The target is a plasmid pRiA4b Orf3-like domain-containing protein. Its site combines loops rich in acidic and hydrophobic residues with a short stretch of helix, and the binder is a nanobody.

Target sequence: MTDQIVRIRITLDDMQPAIWRRVELPASNSLRTLHLAIQAVMLFENYHLFRFDVGEASYGIPLDDDWMGPPTRDAANIRLGKLIERGVTTFIYTYDFGDDWRHSVEIEGVFPAESETDYPRFVDGERRAPPEDVGGLPGFEEFLDAVAKPRHSARKSMLEWYGRPFDPADISPDEIHTRMAKLAKRRAQGKTAHAKSLST

Starting nanobody: EVQLVESGGGLVQPGGSLRLSCAASGFTFSFHLMHWVRQAPGKGLEWIGRIIFRGRTDYAPSLKSLVTISRDNSKNTLYLQMNSLRAEDTATYYCVRIESSSRYGLFQHWGQGTTVTVSS

Predicted structure:
Amino acid sequence: MTDQIVRIRITLDDMQPAIWRRVELPASNSLRTLHLAIQAVMLFENYHLFRFDVGEASYGIPLDDDWMGPPTRDAANIRLGKLIERGVTTFIYTYDFGDDWRHSVEIEGVFPAESETDYPRFVDGERRAPPEDVGGLPGFEEFLDAVAKPRHSARKSMLEWYGRPFDPADISPDEIHTRMAKLAKRRAQGKTAHAKSLST
Amino acid sequence: EVQLVESGGGLVQPGGSLRLSCAASGFTFSFHLMHWVRQAPGKGLEWIGRIIFRGRTDYAPSLKSLVTISRDNSKNTLYLQMNSLRAEDTATYYCVRIESSSRYGLFQHWGQGTTVTVSS
Repeated sequence: MTDQIVRIRITLDDMQPAIWRRVELPASNSLRTLHLAIQAVMLFENYHLFRFDVGEASYGIPLDDDWMGPPTRDAANIRLGKLIERGVTTFIYTYDFGDDWRHSVEIEGVFPAESETDYPRFVDGERRAPPEDVGGLPGFEEFLDAVAKPRHSARKSMLEWYGRPFDPADISPDEIHTRMAKLAKRRAQGKTAHAKSLST
Repeated sequence: EVQLVESGGGLVQPGGSLRLSCAASGFTFSFHLMHWVRQAPGKGLEWIGRIIFRGRTDYAPSLKSLVTISRDNSKNTLYLQMNSLRAEDTATYYCVRIESSSRYGLFQHWGQGTTVTVSS
């Protein structure tokens, strides 16, 4: 059996220098799993709604009274492999409809799974992603300016609000790897439980 | 308290133009994207478009040649310009701000709406 691995680049729109990540997921994984991988590699907290816009289709968490576009389909019900079969190479991921963190998502390639490698996995990336609830691009621009200037009047209050160190160049790779390993472990545990239920 | 107040609606003849305004208060207007939405009598809500940080706009595909959304951050005002109006553009027009979202839904603020009637 050949399980195909999809290499995906995720770039936060409208930021310079670019904030981006690269991940690898099985083609059998859904857009729901891709959402969880993006949350992990950007160090987001999954507090908010999300949406993938793939051509004219939208995937996320279905809601009643979703007036913002076409009805949102369940992201769990569409696999990366199906998008590739349809010729999809790029699409949009938006996290938090208030802060509007829009990401350009690009399928970079498809490869056979490597032996002794757990998936989903983090590959590489640059630049620290925005703090959760910082107030979108304008709030993040203010946050970055305050953190960059030792004597900025808002520096102390913003760092106290954030509650942890912030270095624009440090993506915290150890934390990313920990979150991604947890995602890969939960997927493996689900497969084991399912296999047991079938063996009577 | 967040307040959104639409104005500029009224009776207009087919082929006419109309500019709607939305006066915003109670939040930092320039930090937030804003939406326009309309509801024709007896119909559901129809998204018109949005204007995001620094003024980029996105429109419903069926409307993008007919409408223009703009903002004036110095006046805390959102605008909707509509051209070549037809009877089917008769609706109540709302400006909307999404404050945040959760897995259980949207936290959103709506104005009272302004009614546009296009009558031959």

At the start, the binder's framework and CDR3 surround target W67 and M68, while CDR1 and CDR2 face target D14, D100 and the helix from L137 to E142. Numbering runs sequentially along each chain, not by an antibody scheme. All structures, and all verdicts of stronger, weaker or unchanged binding, are computed rather than measured. Each mutant is made from the template, the best design so far, and its substitutions are kept only if it does better.

## Serines in CDR3

What does S101E/S102G do? The modelled interface deteriorates. Binder S101 lies against target L49 and makes a backbone hydrogen bond to H48, whereas glutamate only grazes H48. Binder R103 also loses its bond to target N46. Nearby acids may repel the glutamate, or glycine may loosen the loop.

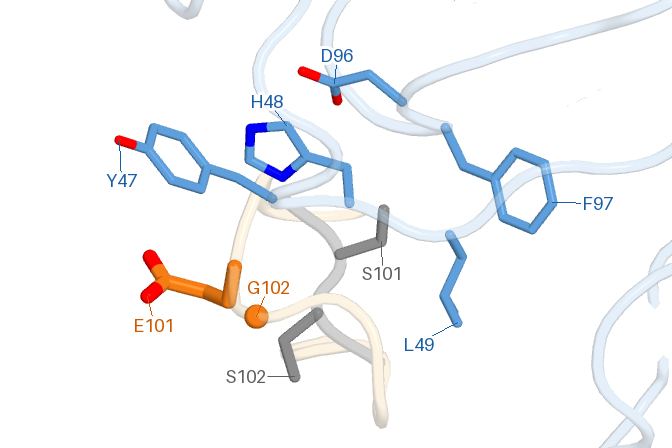
S101E/S102G near target Y47, H48 and L49, with old side chains gray, new ones orange and target residues blue. Only one of the repeated predictions is pictured each time, with dashes for its possible hydrogen bonds; some don't hold up in repeat predictions, and the text doesn't count them.

## Polar groups in CDR2

How does I52N/F53Y fare? It is a better predicted binder and becomes the template. Tyrosine keeps the ring against target L137 and P138 and adds a hydrogen bond to E141. Binder position 52 makes little contact either way, so the hydroxyl is a plausible but unproven cause.

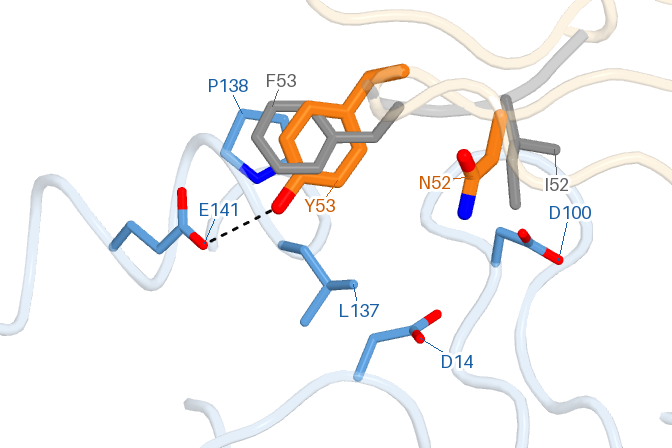
I52N/F53Y beside target D14, D100, L137, P138 and E141.

## A pair of valines

Does R103V/Q108V matter? Predicted affinity hardly moves. Binder position 103 stays marginal, while 108 exchanges a hydrogen bond to target W67 for nonpolar contact with it, apparently an even trade.

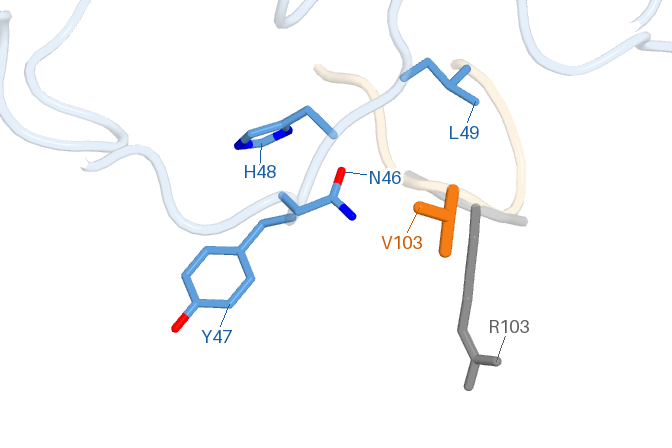
R103V near target N46, Y47, H48 and L49.

## The base of CDR3

What about I98G/Q108D? It scores far below the template. Binder I98 nestles against target W67, M68 and F97, and binder Q108 hydrogen-bonds to that tryptophan. Neither replacement holds a steady contact, and the binder shifts. Glycine probably leaves a hydrophobic gap, though aspartate may share the blame.

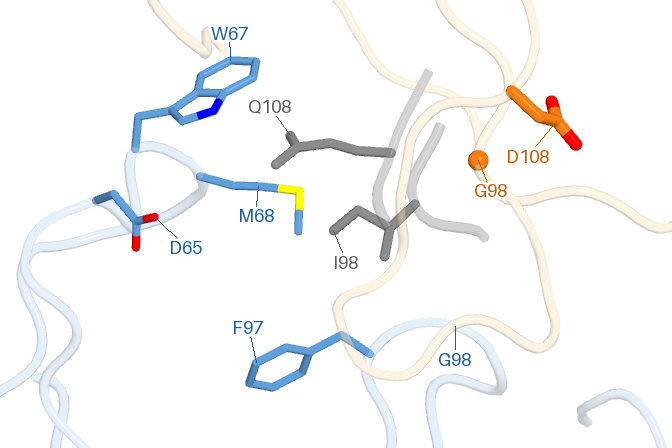
I98G/Q108D with target W67, M68 and F97.

## The CDR2 arginines

What follows from R54K/R56H? The calculation has no clear preference. Lysine preserves the salt bridge to target E141 and adds a bond to the D14 backbone. Histidine replaces the salt bridge to target D14 with a hydrogen bond, but also removes a like charge near target R102. These effects may cancel.

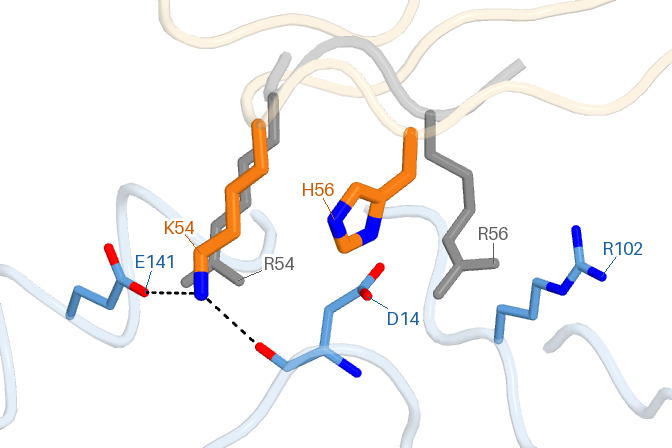
R54K/R56H among target D14, R102 and E141.

## Charges in CDR1 and CDR3

Where does F31R/S102E land? It scores about level with the template. Arginine, like phenylalanine, rests on target P138, and it turns the contact with E142 into a salt bridge. The new glutamate scarcely reaches the target.

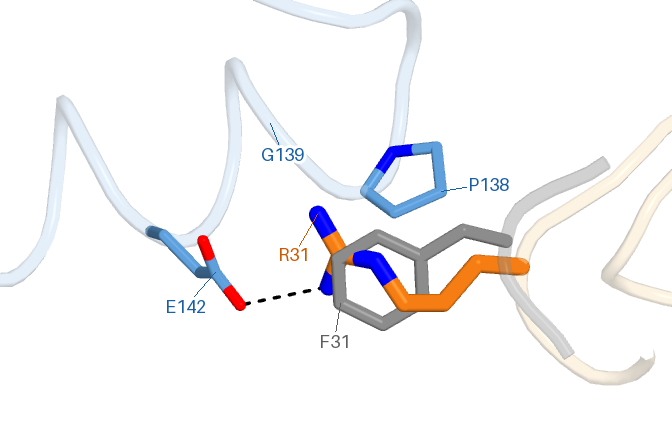
F31R beside target P138, G139 and E142.

## Longer side chains

How is N52K/S102M judged? It is disfavored by the calculation. Both positions go from marginal to engaged: lysine pairs with target D100, and methionine settles among target N46, Y47, H48, F50 and I61. Losses elsewhere, including binder Y53's bond to target E141, may outweigh this, but the contacts give no clear explanation.

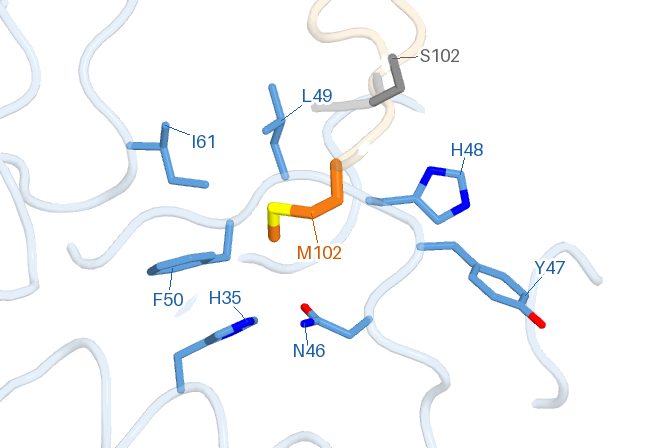
S102M with target N46, Y47, H48, F50 and I61.

## Facing the helix

What happens with F31R/Y53F? Predicted affinity holds steady. Phenylalanine stays against target L137 and P138 but gives up the bond to E141, while arginine gains the salt bridge to target E142. Either these offset each other or neither matters much.

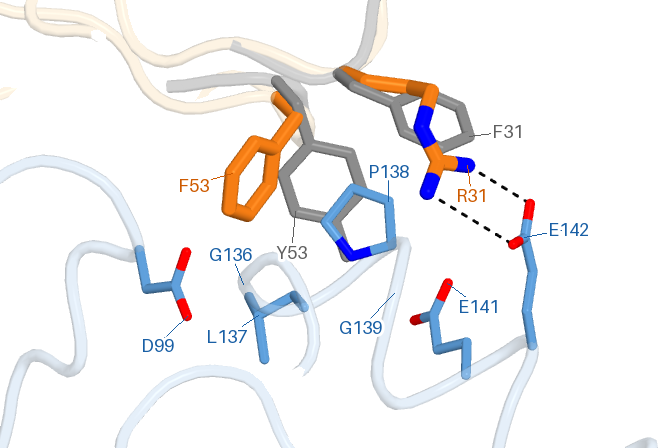
F31R/Y53F along target L137, P138, E141 and E142.

## Moving an arginine

And Y53R/R103Q? Predicted affinity decreases sharply. Arginine forms a salt bridge with target E141 but loses the ring's contact with L137, and binder F31 parts from target E142. Binder position 103 remains peripheral. This suggests that a charge pair cannot replace a ring on this nonpolar patch.

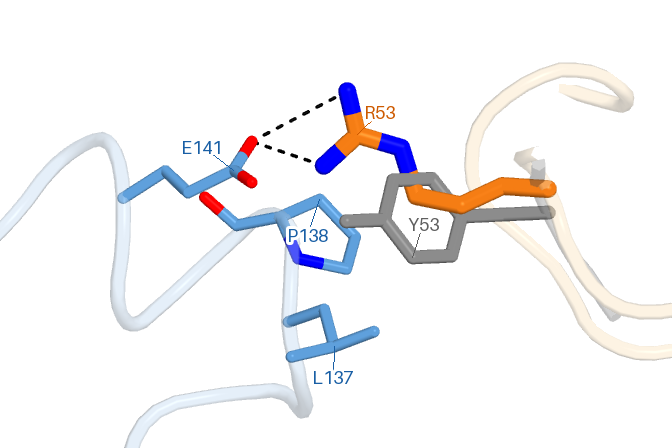
Y53R against target L137, P138 and E141.

## Charged residues of CDR2

What comes of R54H/D58N? This is a poorer predicted binder. The salt bridges from binder R54 to target E141 and from binder D58 to target R102 both dwindle to faint contacts. Since lysine is tolerated at 54, charge probably matters, although the two losses cannot be separated.

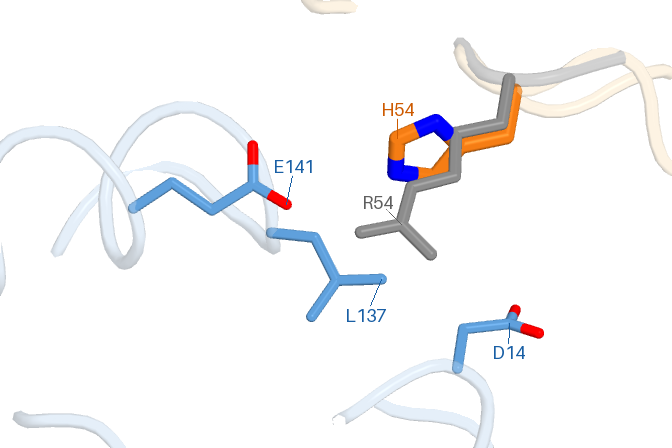
R54H near target D14, L137 and E141.

## Positions 53 and 106

How does Y53R/L106I compare? The modelled interface deteriorates greatly. Arginine again loses target L137, and isoleucine contacts target L49 instead of leucine's partners, M68 and F97. Both mutants carrying Y53R fall steeply, which implicates it without clearing L106I.

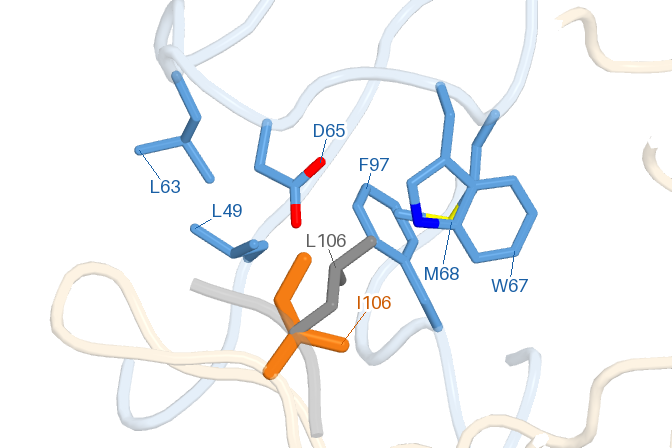
L106I among target L49, M68 and F97.

## Nonpolar residues in CDR3

Does S101I/R103L change the picture? It scores much like the template. Isoleucine abandons serine's bonds to target H48 and F97, while leucine, unlike the loosely placed arginine, leans on target Y47. Binder S100 and Y104 pick up hydrogen bonds, so the loop seems able to compensate.

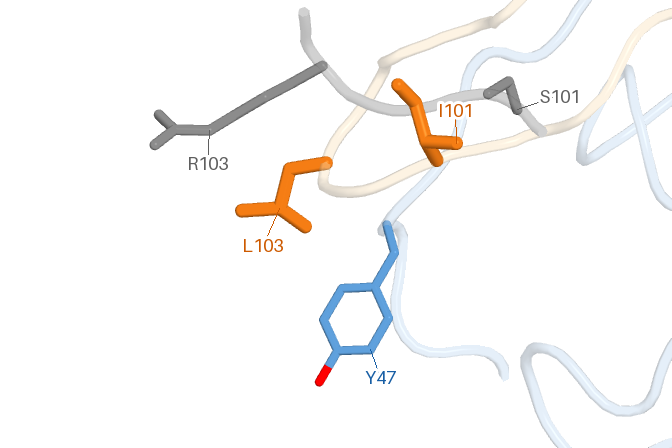
S101I/R103L near target Y47, with the old binder laid onto the new pose.

## Positions 106 and 108

What is the effect of L106G/Q108H? Predicted affinity decreases. Glycine forfeits leucine's contacts with target M68 and F97, and histidine merely brushes target W67, to which glutamine bonds. Binder H35 also loses target W67 and M68. Poorer coverage of this hydrophobic surface is the likely cost.

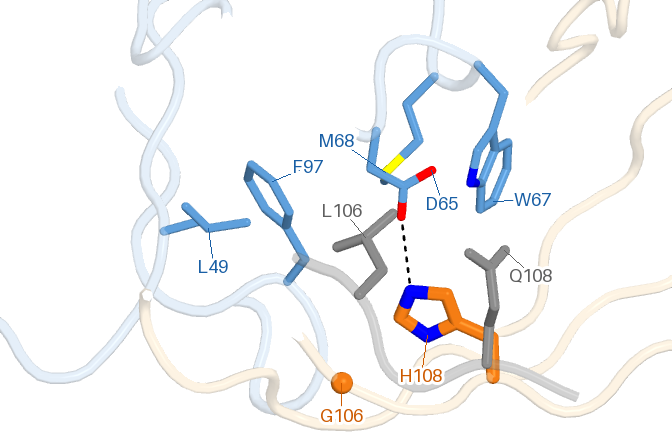
L106G/Q108H with target W67, M68 and F97.

## Positions 33 and 58

Is L33H/D58S any different from the template? The modelled interface is about as good. Histidine keeps leucine's contact with target D100, reaches G98 and bonds to the F97 backbone. Serine loses the salt bridge to target R102, which therefore seems dispensable or compensated.

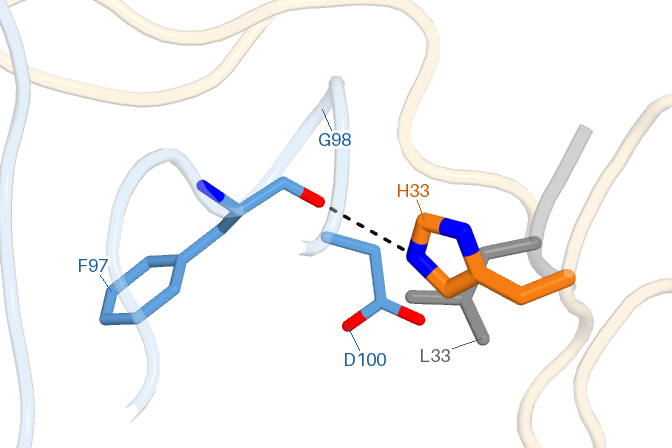
L33H beside target F97, G98 and D100.

## Positions 31 and 106

What does F31R/L106Y bring? It is strongly favored by the calculation and becomes the template. Leucine offers only nonpolar contact with target M68 and F97. Tyrosine lies against target F97 and G98 and hydrogen-bonds to the backbone of L49 and F97. Arginine again pairs with target E142. Because the earlier F31R mutants are neutral, tyrosine probably drives the gain, though it is never tested alone.

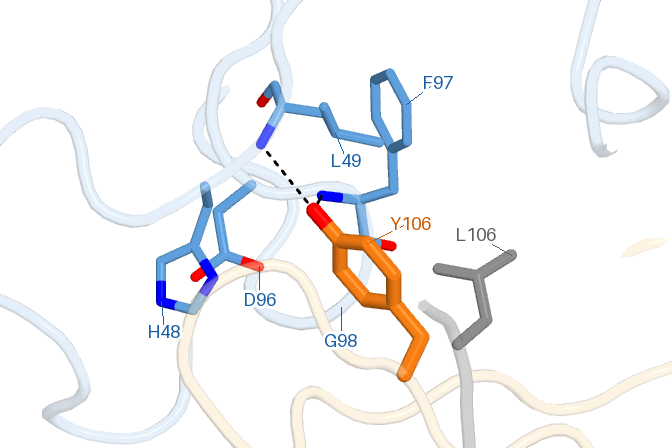
L106Y among target L49, F97 and G98, with the old binder laid onto the new pose.

## What the target wants

The best design carries F31R/I52N/F53Y/L106Y. It scores far above the start, and its interface is predicted with confidence.

Final nanobody: EVQLVESGGGLVQPGGSLRLSCAASGFTFSRHLMHWVRQAPGKGLEWIGRINYRGRTDYAPSLKSLVTISRDNSKNTLYLQMNSLRAEDTATYYCVRIESSSRYGYFQHWGQGTTVTVSS

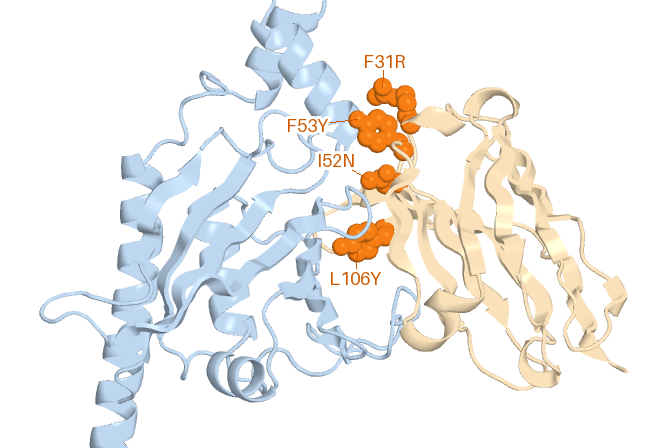
The final complex, with the target pale blue, the binder pale orange and the substituted side chains as orange spheres.

The predictions favor a hydrophobic cradle for target W67 and M68, built from binder V37, L45, W47, V96, I98 and W110. They favor tyrosine at binder 106, where it combines ring contact with bonds to the target backbone, and an aromatic ring at 53 against target L137 and P138. Around these, they favor a positive charge at binder 54 facing target E141, and accept arginine or histidine at 56 facing target D14. Binder positions 31 and 103 appear permissive.

The calculations argue against glycine at binder 98 or 106, arginine at 53, and removing the charges at 54 and 58 together, though each warning rests on paired substitutions. An added salt bridge does not ensure better predicted binding, especially when nonpolar contact is lost in exchange.